Q: The target is a Cupin type-2 domain-containing protein from the Terrabacteria group.

Target sequence: MVEKTTSEPTHAVSIAAAIAALPGPFQQRELARANDSVVRLARLEGEFPWHHHDEDELFLCWDGTVRIELADRAPVPLAAGEMFVVEKGIRHRPVADSPAHVLLIERPETTQYGS

Starting minibinder: SKEEEQVAWDLLMMNVNALRMLRKGKMTKEEFEEFKEGIKKLFKKFGLEYSEEEYQKLVKKHLQ

Predicted starting complex, target first:
Amino acid sequence: MVEKTTSEPTHAVSIAAAIAALPGPFQQRELARANDSVVRLARLEGEFPWHHHDEDELFLCWDGTVRIELADRAPVPLAAGEMFVVEKGIRHRPVADSPAHVLLIERPETTQYGS
Amino acid sequence: SKEEEQVAWDLLMMNVNALRMLRKGKMTKEEFEEFKEGIKKLFKKFGLEYSEEEYQKLVKKHLQ
């Protein structure tokens, strides 16, 4: 049995394959770790609830479109291939009018309140 | 459907984990209630019925 290896990898990680394996909306999967950071894949649809983290969170839009709504300023639209860092403590919510996929680069303890 | 059950489960678990953050002092009560209302909006968007009873079952199971 081949073990999945996020901490001791033996294969390249395919983002396209990881997307295909997601079973539904709001699914998140850890893809890789480097130094003190993790790369997570997330499928987004609709308005995720307003929240904040104690750590910075980088959003990279992989496909579709997402906007990052921010409590104190204008939303930041992200097209595929664009990235934006939400700094720690900033209340925000990602919004995707149609299904979209993002990569999140963040600390391991940062969650969409799910770890 | 199976997909609908999975979406509902995922949304409720986000609320469970938000409650965990509230209990750790990493979220205020006001922020938690706002988050919970946001989750209920997603239930409505996906045509799913929110169940406080099911949420509380997950809280009991996962926040022991």

A: All structures and binding effects discussed here are predicted by computation, not measured in a laboratory.

Q: What does N17L do in the binder's first helix?

A: Predicted binding is about the same, so Asn17 stays. Leu17 rests against the target's Tyr113, but the starting design has no reliable pose for comparison.

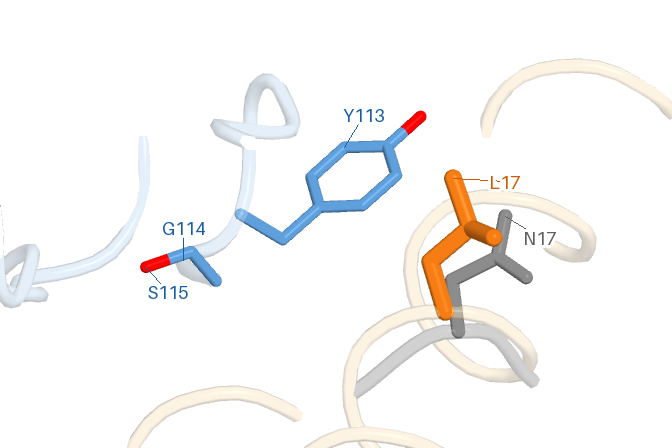
N17L, with the old side chain gray, the new one orange, and target Tyr113, Gly114 and Ser115 blue. These views use one predicted model apiece and draw its polar contacts as dashes; the text goes by what most predictions agree on, which may be fewer bonds.

Q: And M21W, a turn further along?

A: Predicted affinity hardly moves, and the mutation is dropped. Neither version docks convincingly, leaving no contacts to interpret.

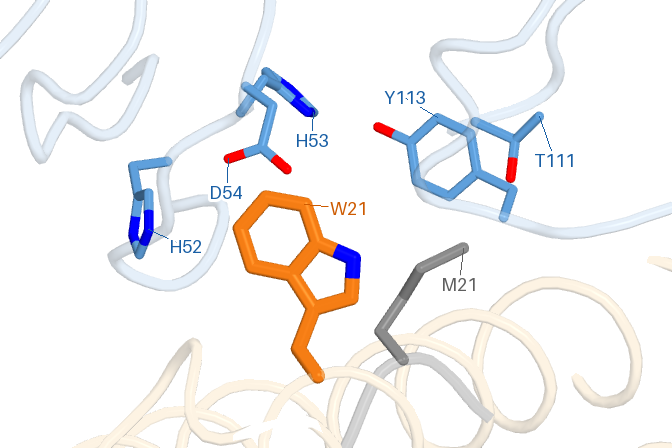
M21W near target Asp54, Thr111 and Tyr113.

Q: What about E31Y, in the second helix?

A: It is predicted to bind worse. An aromatic ring replaces a negative charge, but with both poses uncertain, the cause is unclear.

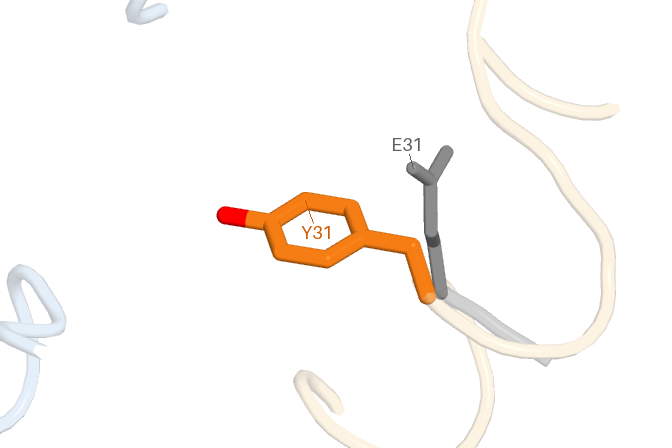
E31Y, with the old binder overlaid on the new pose.

Q: How does M14R fare in the first helix?

A: It comes out behind in the prediction. Charge may be unwelcome in place of hydrophobic methionine, though no dependable pose confirms this.

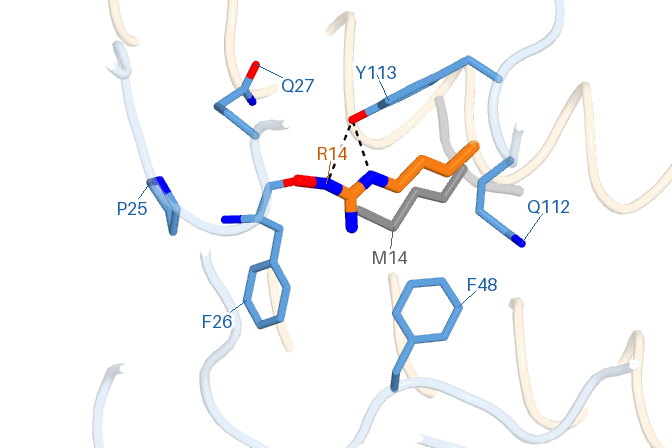
M14R near target Phe26, Phe48 and Tyr113.

Q: What happens with I39V in the second helix?

A: Predicted binding is stronger, making this the best design so far. The binder now has a credible pose, with Val39 just grazing the target's Pro49. The shorter side chain may let neighbors settle, since that faint contact alone explains little.

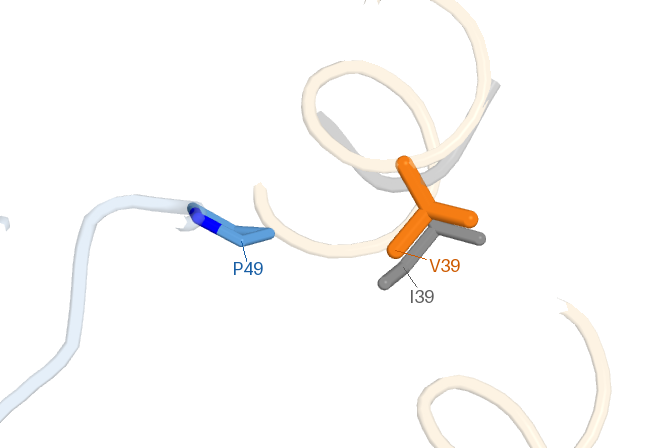
I39V beside target Pro49.

Q: With Val39 kept, what does K41E do?

A: Predicted affinity decreases. The binder's Lys41 lies near the target's Arg93, also positive, so reversing the charge might seem helpful. Yet the pose becomes uncertain, which the contacts do not explain.

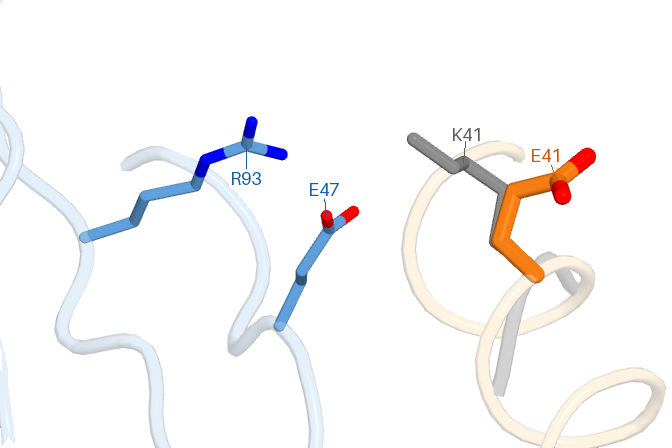
K41E near target Glu47 and Arg93.

Q: And F35H, on the same helix?

A: Predicted binding is far weaker. The binder's Phe35 lies against the target's Phe48 and Pro49, whereas the histidine variant has no clear placement. A smaller, more polar ring probably suits this hydrophobic patch poorly.

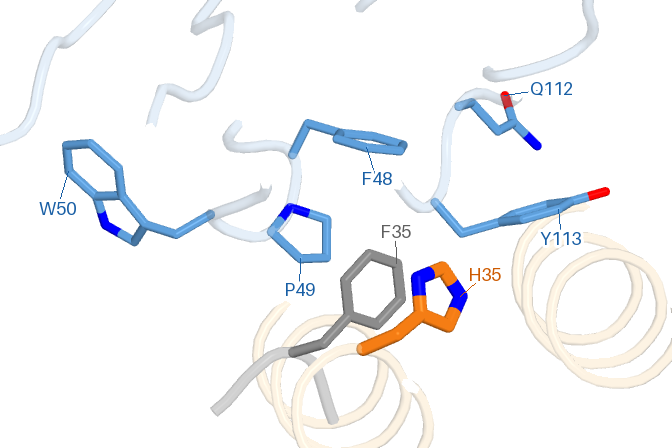
F35H near target Phe48, Pro49 and Tyr113.

Q: What about L42H, two turns along?

A: It is predicted to bind much worse. The binder's Leu42 covers the target's Phe26 and Gly46, and histidine leaves the docking unresolved. Burying polar atoms there is likely costly.

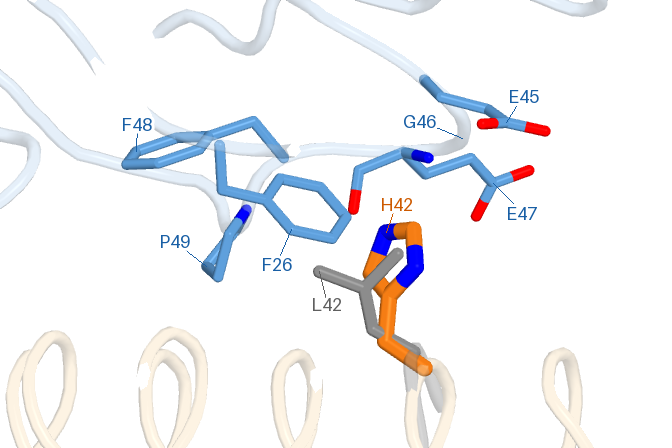
L42H overlaid on the earlier pose, near target Phe26 and Gly46.

Q: How does D10N fare in the first helix?

A: Predicted affinity is far higher, and this becomes the best design so far. Like Asp10, the binder's Asn10 hydrogen-bonds to the target's Gln27, but it also packs against that residue and bonds to the backbone of target Pro25. Its amide can donate hydrogen bonds, unlike charged aspartate, which plausibly explains the gain.

Elsewhere, the binder's Gln6 and Ala18 now meet target Pro23 and Tyr113 respectively, and its Asn17 bonds to the backbone of target Gln112. Binder Lys41 is also no longer close to target Arg93.

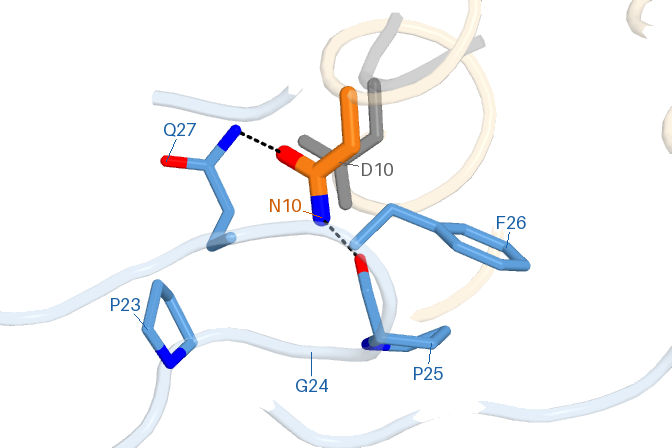
D10N beside target Pro25 and Gln27.

Q: With Asn10 carried forward, what does L19M change?

A: The prediction is essentially level, so Leu19 stays. Neither side chain keeps steady contact with the target from this spot on the first helix.

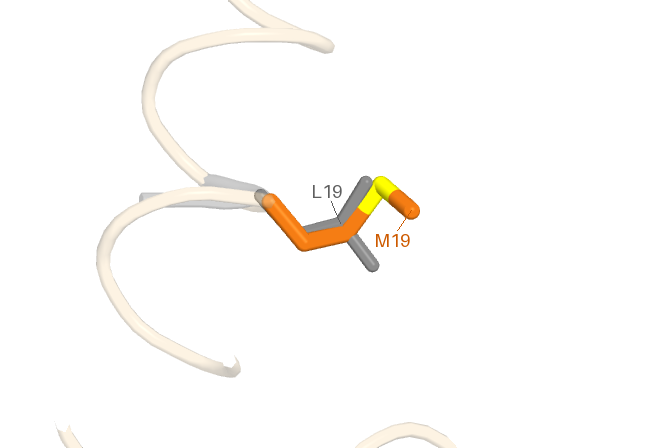
L19M, with no target residue close enough to draw.

Q: What does F46V do in the second helix?

A: Predicted affinity decreases sharply. The binder's Phe46 spans the target's Pro25, Phe26 and Glu45, while valine reaches only Phe26 and seems too small. Binder Gln6 also leaves target Pro23, and binder Glu31 loses its salt bridge to target Arg91.

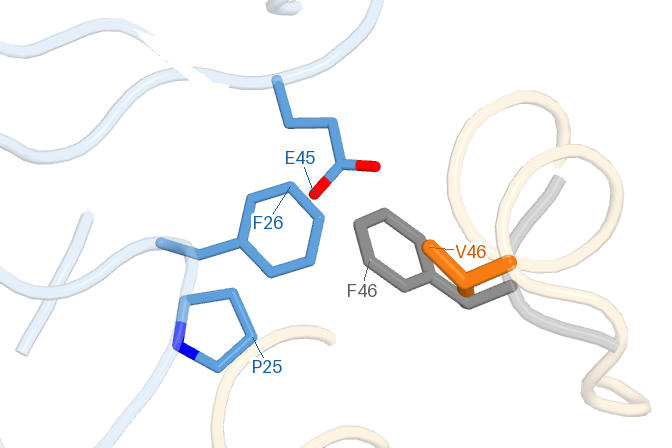
F46V beside target Pro25, Phe26 and Glu45.

Q: And K45Y, next door?

A: It comes out far behind in the prediction. Both side chains touch the target's Glu45 and Gly46, so the local contacts offer no explanation. Further off, the binder loses Asn17's backbone-directed hydrogen bond and Ala18's packing with target Tyr113, plus the salt bridge to target Arg91. The bulky ring may nudge the binder out of position.

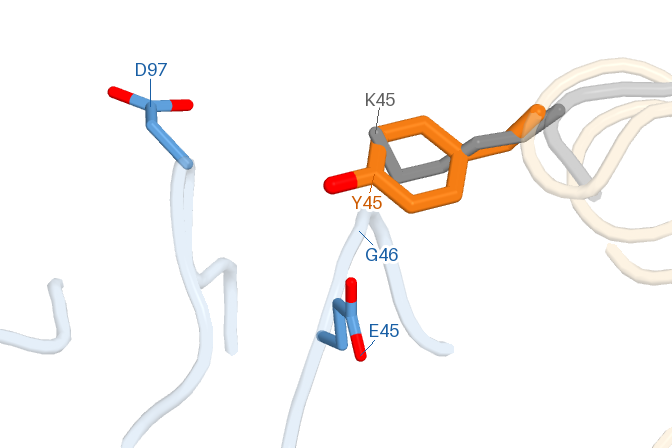
K45Y near target Glu45, Gly46 and Asp97.

Q: What happens with M21I in the first helix?

A: Predicted binding is much weaker. The binder's Met21 rests on the target's Thr111 and Tyr113, and isoleucine gives no trustworthy pose. Its branched, nonpolar shape may fit less readily than flexible methionine.

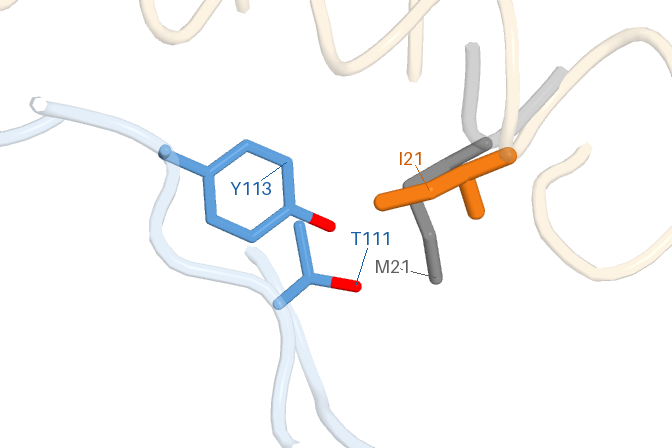
M21I overlaid on the earlier pose, beside target Thr111 and Tyr113.

Q: How about A18T, one turn earlier?

A: This variant is predicted to bind far worse. Threonine touches the target's Tyr113 as alanine does, but binder Asn17 loses its hydrogen bonds to the target backbone at Gln112 and Tyr113, and binder Met21 parts from that tyrosine. The added bulk probably holds the loop away.

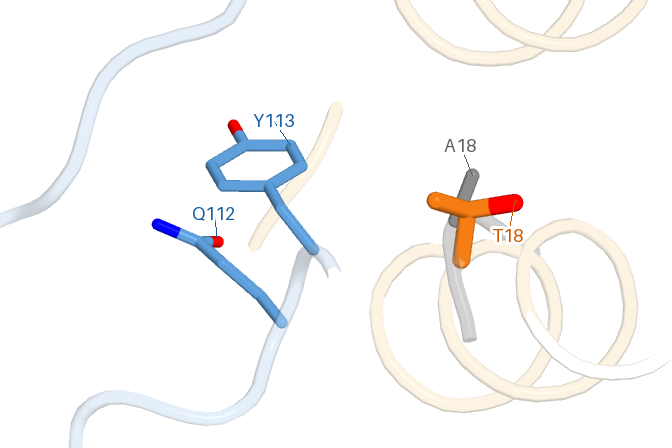
A18T beside target Gln112 and Tyr113.

Q: And A18L at the same position?

A: Predicted affinity is much lower. Alanine's contact with target Tyr113 gives way to an uncertain pose. Since polar and hydrophobic replacements both fare badly, size is the likely problem.

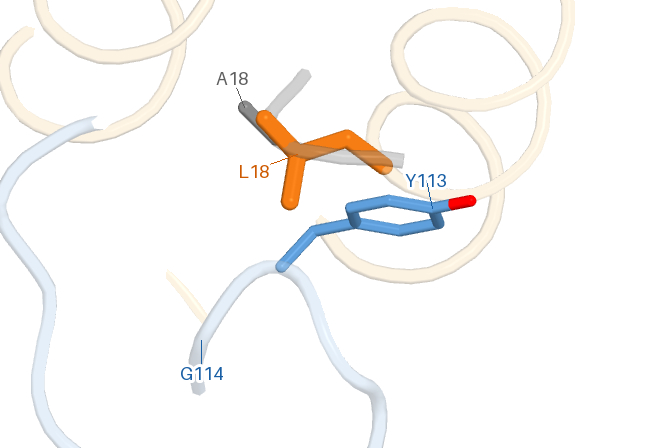
A18L near target Tyr113 and Gly114.

Q: What does M21D do?

A: This step comes out ahead in the prediction and gives the best design so far. Where methionine only packs, the binder's Asp21 hydrogen-bonds to the target's Thr111 and Tyr113 while still resting on Thr111. Binder Met14 gains a backbone-to-backbone hydrogen bond with target Tyr113, although binder Lys26 loses a salt bridge to target Asp54. The new bonds appear to outweigh that loss, and isoleucine's side chain could form none.

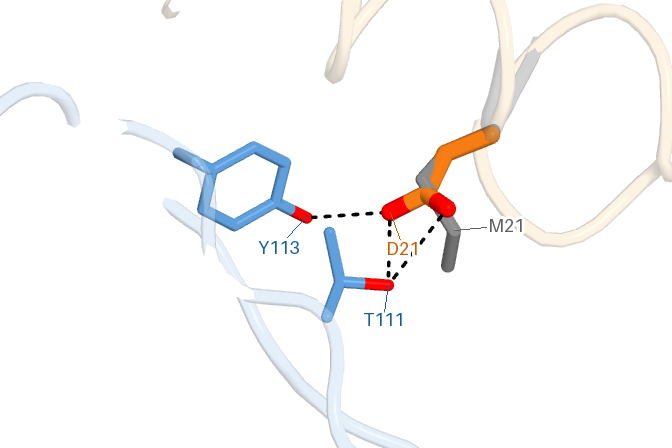
M21D beside target Thr111 and Tyr113.

Q: With Asp21 in place, how does N10Y fare?

A: Predicted binding is weaker. The binder's Tyr10 spreads over the target's Pro23, Gly24, Pro25 and Gln27 but gives up asparagine's hydrogen bonds. The binder also loses Gln6's packing and Met14's backbone bond. Specific polar pairing seems to matter more here than coverage.

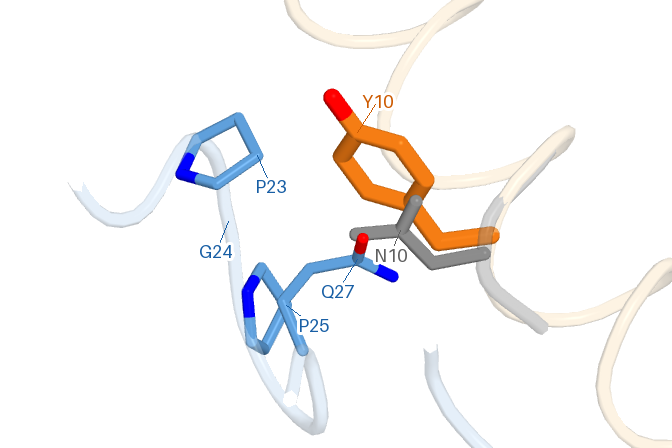
N10Y beside target Pro23, Gly24, Pro25 and Gln27.

Q: What about F35V in the second helix?

A: Predicted affinity decreases steeply. The binder's Phe35 now sits against the target's Pro49, His51 and Tyr113, whereas valine meets target Trp50 in a shifted pose. Binder Glu3, Trp9 and Asn10 find new partners, but Gln6 leaves target Pro23, and binder Val7 and Asn10 let go of target Pro25. Together with F35H, this suggests that a large nonpolar ring keeps the binder seated.

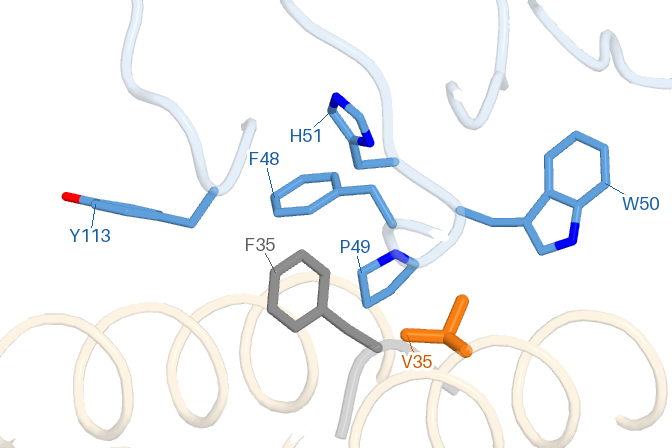
F35V near target Pro49, Trp50, His51 and Tyr113.

Q: Which design is best overall?

A: The one carrying I39V, D10N and M21D, which is predicted to bind far better than the start and has a confidently modelled interface.

Its sequence: SKEEEQVAWNLLMMNVNALRDLRKGKMTKEEFEEFKEGVKKLFKKFGLEYSEEEYQKLVKKHLQ

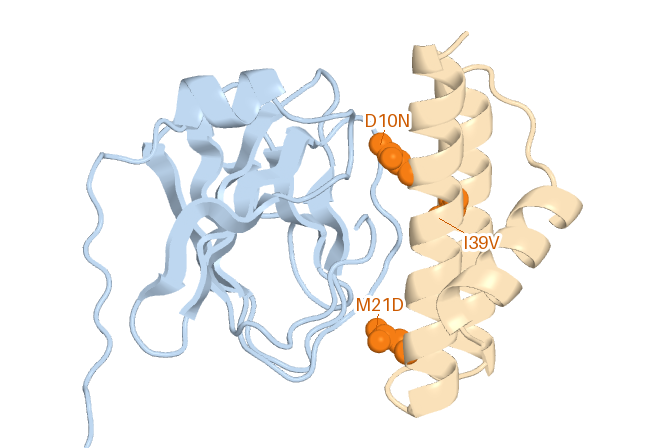
The final complex, with the target pale blue, the binder pale orange and side chains that differ from the start as orange spheres.

Q: What does this target want from a binder?

A: The predictions favor a hydrophobic center laid across the target's loops, flanked by hydrogen bonds. The binder's Phe35, Leu42 and Phe46, joined by Met14, cover target Pro25, Phe26, Phe48, Pro49 and Tyr113. On one side, binder position 10 does best with an amide that pairs with target Pro25 and Gln27. On the other, position 21 does best with a short hydrogen-bond acceptor for target Thr111 and Tyr113. Binder Asn17 bonds to that loop's backbone, though its only replacement, made before the pose is settled, changes little.

The predictions also favor keeping the binder small at Ala18, with valine at 39 and lysine at 41 and 45. They argue against shrinking either phenylalanine, putting polar or charged groups in the center, placing isoleucine at 21, or trading the hydrogen bonds at 10 for bulk.